Minibinder design against an EVE domain-containing protein from Pasteurellaceae

The surface covered by the binder on this Pasteurellaceae EVE domain-containing protein consists mostly of loops, with a few helix residues and one from a strand. It mixes lysines and aspartates with amide, histidine and aromatic side chains.

Target sequence: MKKYWWVNQSTKKGYAQNKIIWAPEKNKQGNRVPHWDSLFDANIGDEVIHYTDGYIVGISQVIGKAKKASNPYPDNLQWGINGKQLTIEYYEINPIHKEAIHLNIRKDDKSVFDKNGHVKQGYFFLIDDMLQQEIKKLLEKNNHEAL

Starting binder, 82 residues: MKRRKRFLIRLKDGSAYLLVAEEDENGKVTLSYYWYPAGSDDYIPLETLDIDEFKVEDPDDAAETVRNFFGIDDIVDAVELD

Predicted starting complex, target first:
């Protein structure tokens, strides 16, 4: 069954041109981080919702399983050298503001949103079924309205 | 400073995180993380992030934020400061 994932990315890095999603192996305290290790759970054919600065800005398809990989960002060594990465194929979309997802759906969601309907701090999350269906509807509307 | 909230999140081993959410007069929002090692009264600045909206409204939000950001499961207490 195809899964939908959510990745929180910074606009400052030019992420729309990335062919990968990378996360560190361990935090500064030497511990694994669940929303980094979740990259290992993504399968080829899964889709990733790319969120930045209030908007869903792109979709990618996973085309390579997560594998160990060196930090591809030489200016950001605070995250360490060792990590893991997915290989993706990225498609930019007409942006969808997160508030297009009804507040009641966001407040009930435990996968991506907190109890107040804000996007959780973190990196790579599996999207729960209810939120997945709502996002899928929004993406279908967005495709029909594309010019 | 338009608004500021601070939270102390204590761990089982006696260490703690300080989480500071701030919004300035121009609407710029940041979230800052600090760490108190166990047995230390000095803190270590960890990270300050620009974020898209003011969030972390209460101690439960703060605990969840720290839990997810650092991948920890040994939080024993969370309180709002001032």
């Amino acid at each position: 069954m195809k899964k939908y994932w959510w990745v929180n990315q910074s606009t400052k890095k030019g992420y729309a041109q990335n062919k990968i999603i990378w996360a560190p192996e361990k935090n500064k305290q030497g511990n694994r981080v669940p929303h980094w290790d979740s990259l290992f759970d993504a399968n080829i054919g899964d889709e990733v919702i790319h969120y930045t600065d209030g908007y869903i800005v792109g979709i990618s398809q996973v085309i390579g399983k997560a594998k160990k990989a060196s930090n591809p960002y030489p200016d950001n060594l605070q995250w360490g050298i060792n990590g893991k990465q997915l290989t993706i194929e990225y498609y930019e979309i007409n942006p969808i503001h997160k508030e297009a997802i009804h507040l009641n759906i966001r407040k009930d969601d435990k996968s991506v949103f907190d109890k107040n309907g804000h996007v959780k701090q973190g990196y790579f999350f599996l999207i729960d079924d209810m939120l997945q269906q709502e996002i899928k509807k929004l993406l279908e509307k967005n495709n029909h309205e594309a010019l | 400073m338009k608004r500021r909230k601070r939270f102390l999140i204590r761990l089982k081993d006696g260490s703690a995180y300080l989480l500071v959410a701030e919004e300035d007069e121009n609407g710029k929002v940041t979230l800052s993380y600090y760490w108190y090692p166990a047995g230390s009264d000095d803190y270590i600045p960890l990270e300050t992030l620009d974020i898209d909206e003011f969030k972390v409204e209460d101690p439960d939000d703060a605990a969840e934020t720290v839990r997810n950001f650092f991948g920890i499961d040994d939080i024993v207490d969370a309180v709002e400061l001032d």

All structures here are modelled, and every effect on binding is a computational judgement of the modelled interface, not a measurement. Each variant is made from, and compared with, the baseline, meaning the best design up to that point.

1. The predicted affinity with L31Q trails that of the starting design. The mutation puts a polar amide in place of a leucine in the binder's third strand. Neither design has a reliable placement on the target, so contacts cannot explain the decline.

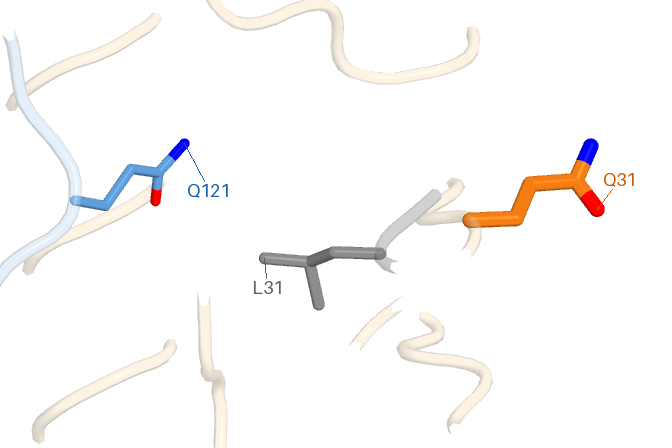
L31Q is shown near target Gln121, with the old side chain in gray, the new one in orange and the target's residues in blue. Dashes in these pictures mark polar contacts in a single prediction; the text counts only contacts that most of the models share.

2. With N68K, the binder's modelled hold on the target loosens. Lysine adds length and positive charge to the binder's first helix, but again neither design docks convincingly and the cause stays open. The starting design remains the baseline.

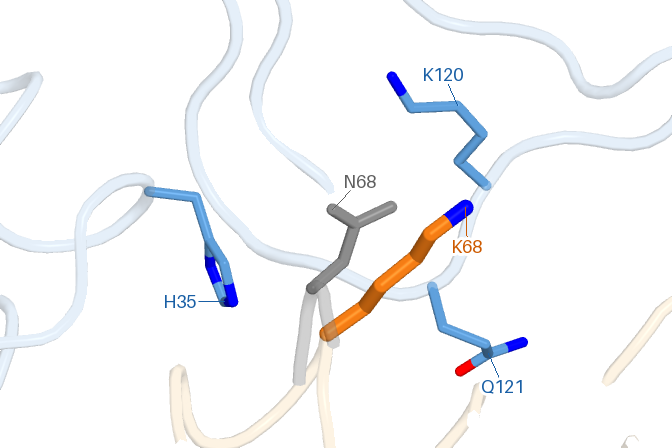
Close-up of N68K with target His35, Lys120 and Gln121.

3. The K55Q variant shows greatly improved predicted binding. A well-defined complex now appears, in which Gln55, in a binder loop, rests against target His118 and hydrogen-bonds to target Gln121. A neutral amide can both donate and accept hydrogen bonds, and it plausibly suits this lysine-bearing surface better than another positive charge. This becomes the baseline.

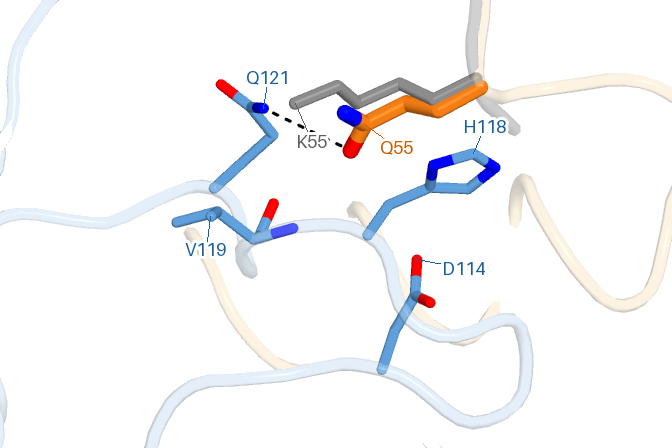
Close-up of K55Q with target Asp114, His118, Val119 and Gln121.

4. Modelled with the target, D52L appears to be a much weaker binder. In the baseline, binder loop residue Asp52 hydrogen-bonds to the target's Tyr51 and Gly54 backbone, lies against its Asp53 and Gly54, and forms a salt bridge with its Lys98. Leucine's side chain can make none of those polar bonds, which probably explains why the complex becomes uncertain.

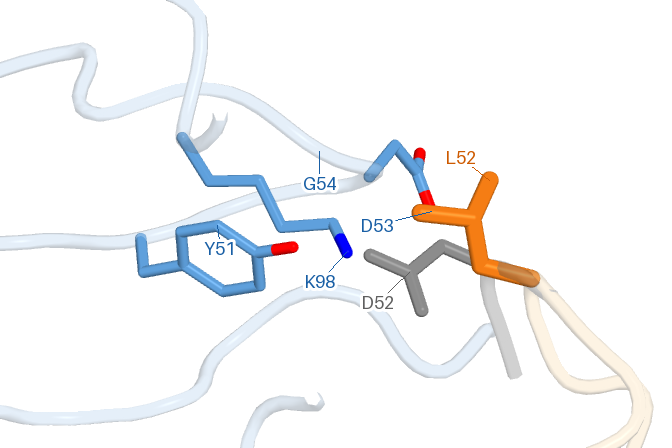
Close-up of D52L with target Tyr51, Asp53, Gly54 and Lys98.

5. The computed affinity with E53D roughly equals the baseline's. The shorter acid in this binder loop keeps the salt bridge to target Lys98 and the packing against target His118, but drops the hydrogen bond to that histidine. Binder Asp52 also loses its salt bridge to Lys98. Retaining a negative charge seems sufficient here, but with no gain, Glu53 stays.

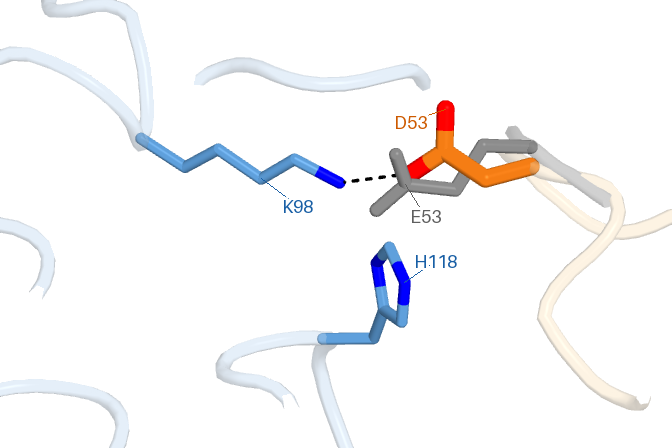
Close-up of E53D with target Lys98 and His118.

6. With T65D, the predicted hold loosens sharply. Thr65, in the binder's first helix, packs against target Gln121, whereas the aspartate variant has no dependable docking position. A carboxylate is costly to shield from water and lacks threonine's methyl group, so it may be a poor fit for this close contact.

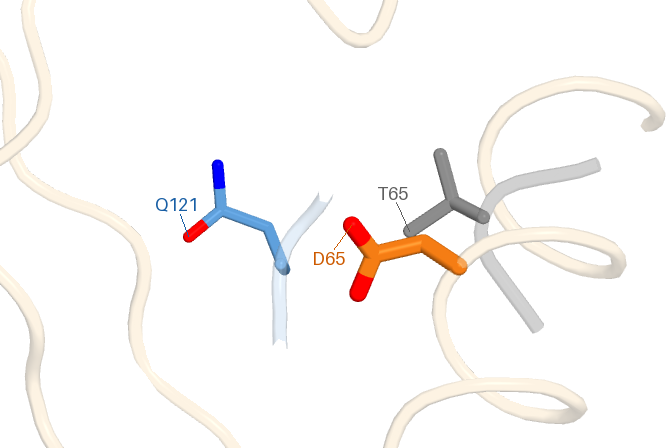
Close-up of T65D with target Gln121.

7. The variant combining L31F and L46V shows greatly reduced predicted binding. In the baseline, binder Leu31 contacts target Gln121, while Leu46, in the binder's fourth strand, hydrogen-bonds through its backbone to target Lys28 and packs against target Gln29. The variant cannot be placed reliably. Either the bulkier ring or the shorter, branched valine could spoil the fit, and their effects cannot be separated.

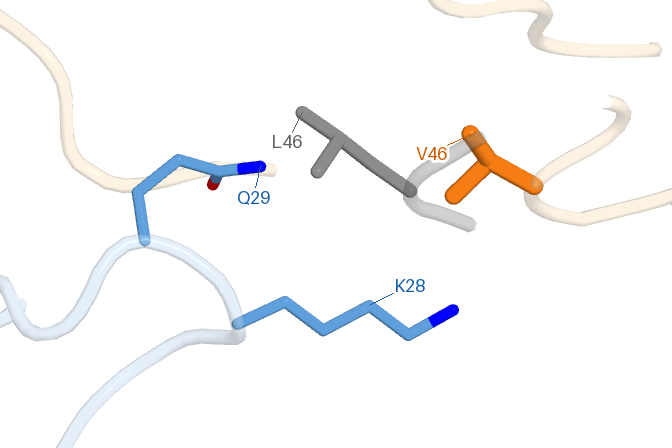
Close-up of L46V with target Lys28 and Gln29.

8. In the model, E64K looks like a far weaker binder. Glu64, in the binder's first helix, lies against target Asp114 despite their like charges, and hydrogen-bonds to the backbone of target Lys115. Reversing the charge might seem to relieve repulsion, yet the complex loses definition. The backbone bond may matter more, and a lysine could also be repelled by Lys115.

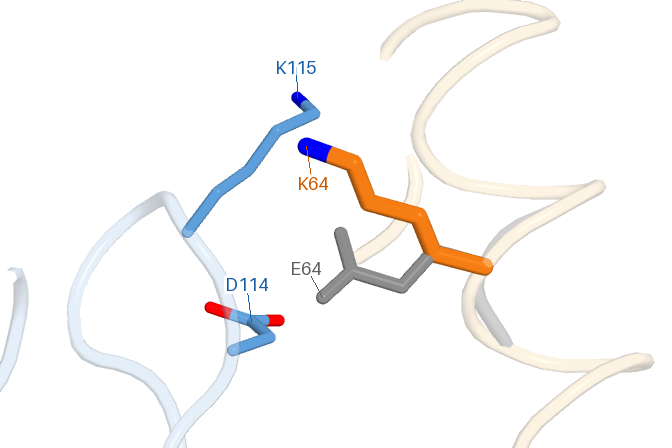
Close-up of E64K, with the variant laid onto the earlier design's pose, beside target Asp114 and Lys115.

9. The predicted affinity with E53H falls far below the baseline's. Binder Glu53 pairs with target Lys98 and hydrogen-bonds to target His118, but the histidine variant finds no convincing position. Since aspartate is tolerated on this same baseline, the missing negative charge is a likely cause, though the ring's shape may contribute.

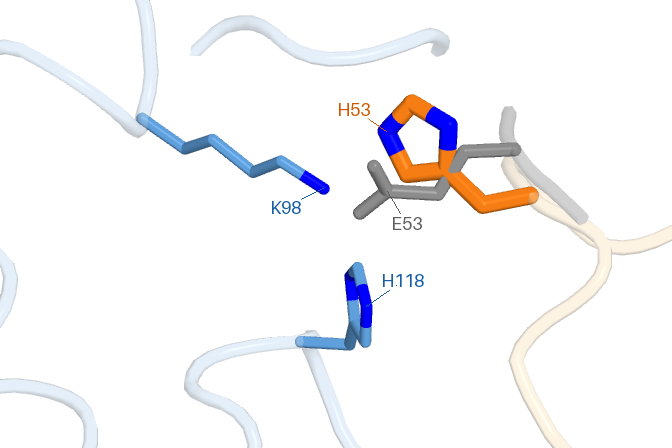
Close-up of E53H with target Lys98 and His118.

10. With F69L, the modelled hold weakens greatly. Phe69, in the binder's first helix, packs against target Gln121 and makes a backbone hydrogen bond to target His35. Leucine has the same backbone and is also hydrophobic, yet the docking becomes uncertain, which suggests that the ring's size or flat face matters.

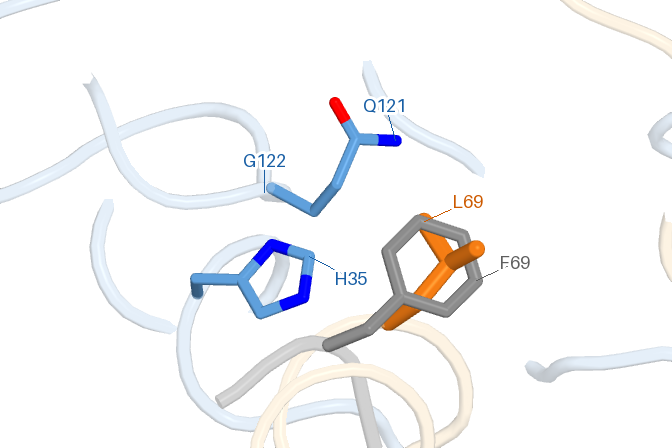
Close-up of F69L with target His35, Gln121 and Gly122.

11. The variant combining F54W and F69Y shows improved predicted binding. In the binder loop, Phe54 has no consistent target contact, and Trp54 only grazes target His118. Binder Tyr69 keeps the backbone bond to His35 and extends its packing from Gln121 to the target's His35 and Gly122, while binder Ile51 gains contact with Gln121. Broader packing may explain the gain, but neither mutation can take sole credit. Both enter the baseline.

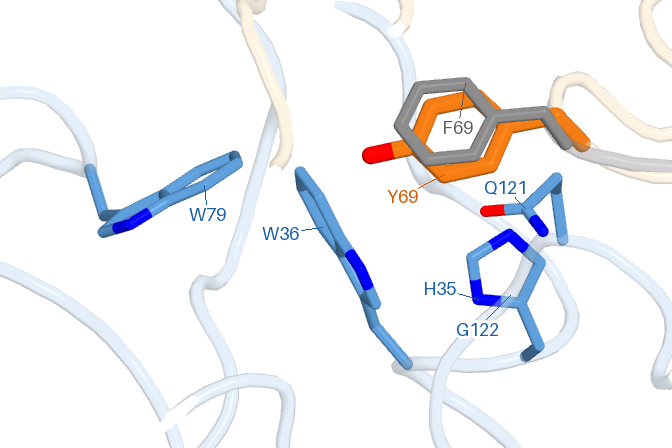
Close-up of F69Y with target His35, Trp36, Trp79, Gln121 and Gly122.

12. Modelled in the complex, the variant with Y33E and I51Q appears to bind far more weakly. Binder strand residue 33 loses its slight contact with target Gln121, and binder loop residue 51 goes from packing against Gln121 to brushing it. Binder Leu49 trades target Trp79 for Gln121, Glu53 loses its hydrogen bond to target His118, and Gln55 stops packing against Gln121. Making two largely hydrophobic side chains polar seems to unsettle the region, though either could be responsible.

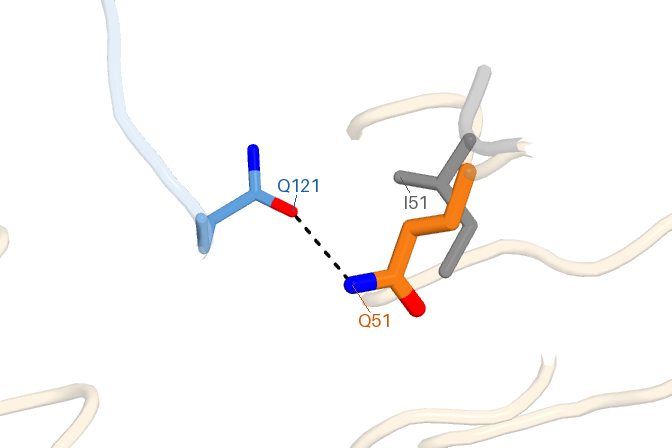
Close-up of I51Q with target Gln121.

13. The computed affinity with E53D, now on the baseline carrying Trp54 and Tyr69, trails that baseline's. Binder Asp53 retains the salt bridge to target Lys98 and both the hydrogen bond and packing with target His118. Elsewhere, binder Glu64 merely loses its like-charge approach to target Asp114. These contacts do not explain the decline, but a mutation that is neutral in one design can evidently be costly in another.

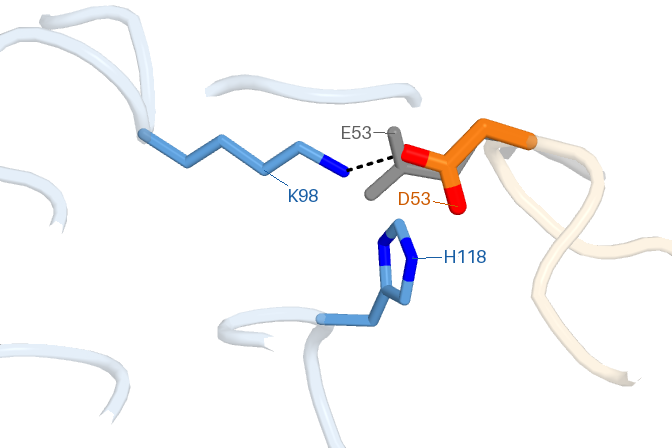
Close-up of E53D with target Lys98 and His118.

14. With Y69R, the predicted hold loosens. Binder Arg69 keeps the backbone bond to target His35 and the packing against target Gln121, and adds a backbone-to-backbone bond with Gln121, but no longer packs against His35 or Gly122. Binder Ile51 and Gln55 lose their packing on Gln121, while Asp52 gains contact with target Gly54. Arginine's long chain and flat tip may substitute only partly for a ring.

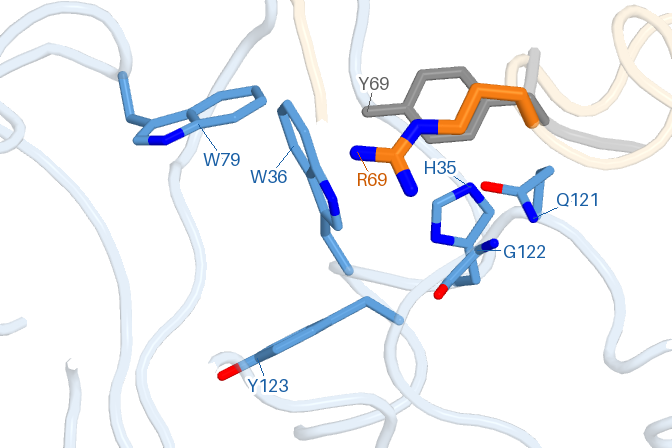
Close-up of Y69R with target His35, Trp36, Trp79, Gln121, Gly122 and Tyr123.

15. The variant combining I51Y and D60Y shows greatly reduced predicted binding. In the baseline, binder Ile51 packs against target Gln121, and Asp60, in the binder's first helix, lightly contacts target Lys115. With both tyrosines, no trustworthy complex emerges. Crowding near Gln121 and the loss of an acid near Lys115 are both plausible causes.

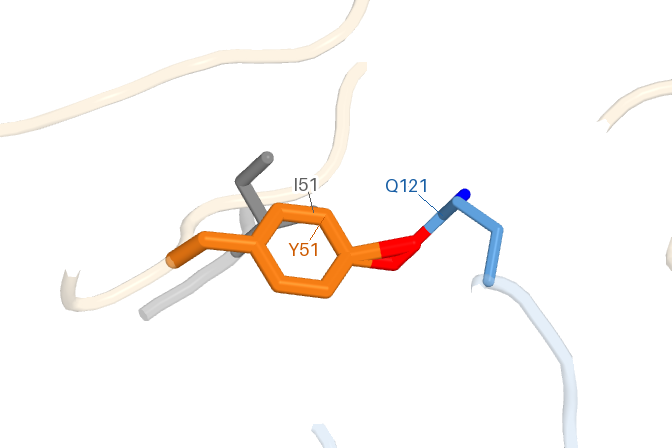
Close-up of I51Y with target Gln121.

16. As modelled, P45E seems no different as a binder. Proline and glutamate alike only skim target Lys28 from the binder's fourth strand, so the new charge finds no salt bridge there. Binder Glu64 gains one with target Lys115 and loses its contact with target Asp114, for no net benefit. The baseline stands.

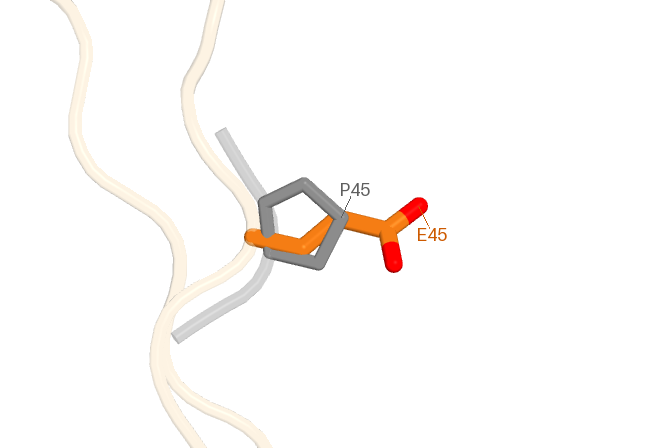
Close-up of P45E, with no target residue near enough to be drawn.

17. The predicted affinity with P45Y exceeds the baseline's. Binder Tyr45 makes no consistent target contact, giving up proline's slight touch on Lys28. Binder Asn68 gains a backbone hydrogen bond to target His35, while Ile51 and Gln55 stop packing against target Gln121 and Tyr69 stops packing against His35. The benefit may be indirect: tyrosine suits a strand better than proline or glutamate does and could steady the binder's sheet. This becomes the baseline.

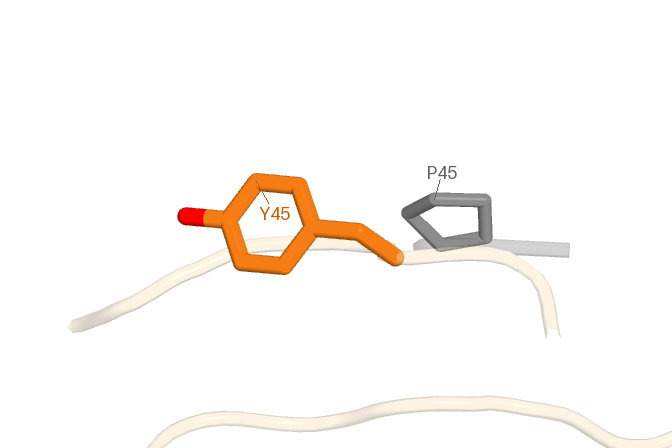
Close-up of P45Y, with no target residue near enough to be drawn.

18. With Y69L, the modelled hold loosens sharply. In the baseline, binder Tyr69 packs against target Gln121 and makes backbone hydrogen bonds to both Gln121 and His35. Leucine again leaves the complex ill-defined, suggesting that a broad, flat side chain helps to seat this part of the backbone.

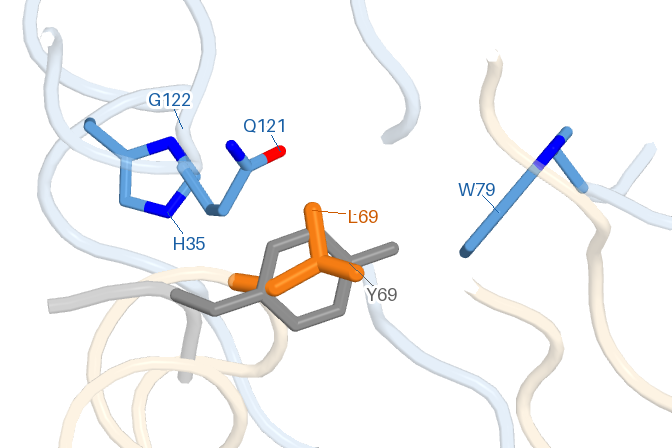
Close-up of Y69L with target His35, Trp79, Gln121 and Gly122.

The best design overall is variant 17, which carries P45Y, F54W, K55Q and F69Y. It has a confidently modelled interface and is predicted to bind far better than the starting design.

Final binder: MKRRKRFLIRLKDGSAYLLVAEEDENGKVTLSYYWYPAGSDDYIYLETLDIDEWQVEDPDDAAETVRNYFGIDDIVDAVELD

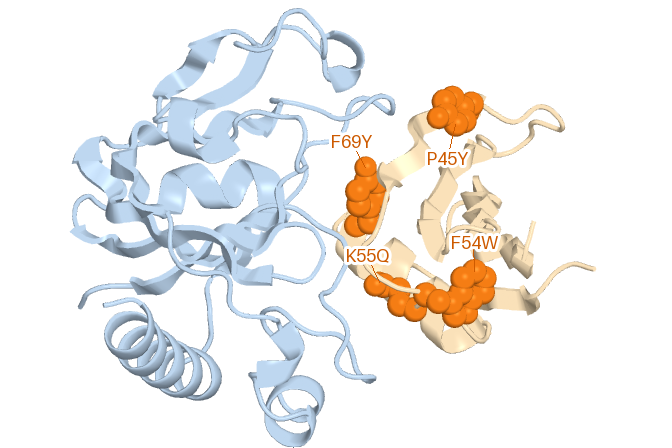
The whole final complex, with the target in pale blue, the binder in pale orange and the side chains that differ from the start as orange spheres.

The predictions favor a binder that surrounds target Gln121, with binder Leu31, Thr65 and Tyr69 packed against it and the neutral amide of Gln55 hydrogen-bonded to it. Position 69 does best with an aromatic ring, while its backbone and that of Asn68 engage target His35. They also favor acids on the binder: Asp52 for target Tyr51 and Gly54, Glu53 for target Lys98 and His118, and Glu64 for the backbone of target Lys115. Binder Asp61 adds a salt bridge to Lys115, and Tyr17, Trp35 and Leu46 cover target Gln29, although none of these four is tested alone. Away from direct contact, tyrosine is preferred at binder position 45.

On the same predictions, the choices to avoid on the binder are lysine at 55 or 64, removal of the acid at 52 or 53, aspartate at 65, and leucine or, less severely, arginine at 69. Shortening Glu53 is at best neutral. Glutamine at 31 and lysine at 68 are disfavored only in designs without a reliable placement, and the setbacks involving Tyr33, Leu46, Ile51 and Asp60 come from paired mutations, so they call for caution without identifying the residue responsible.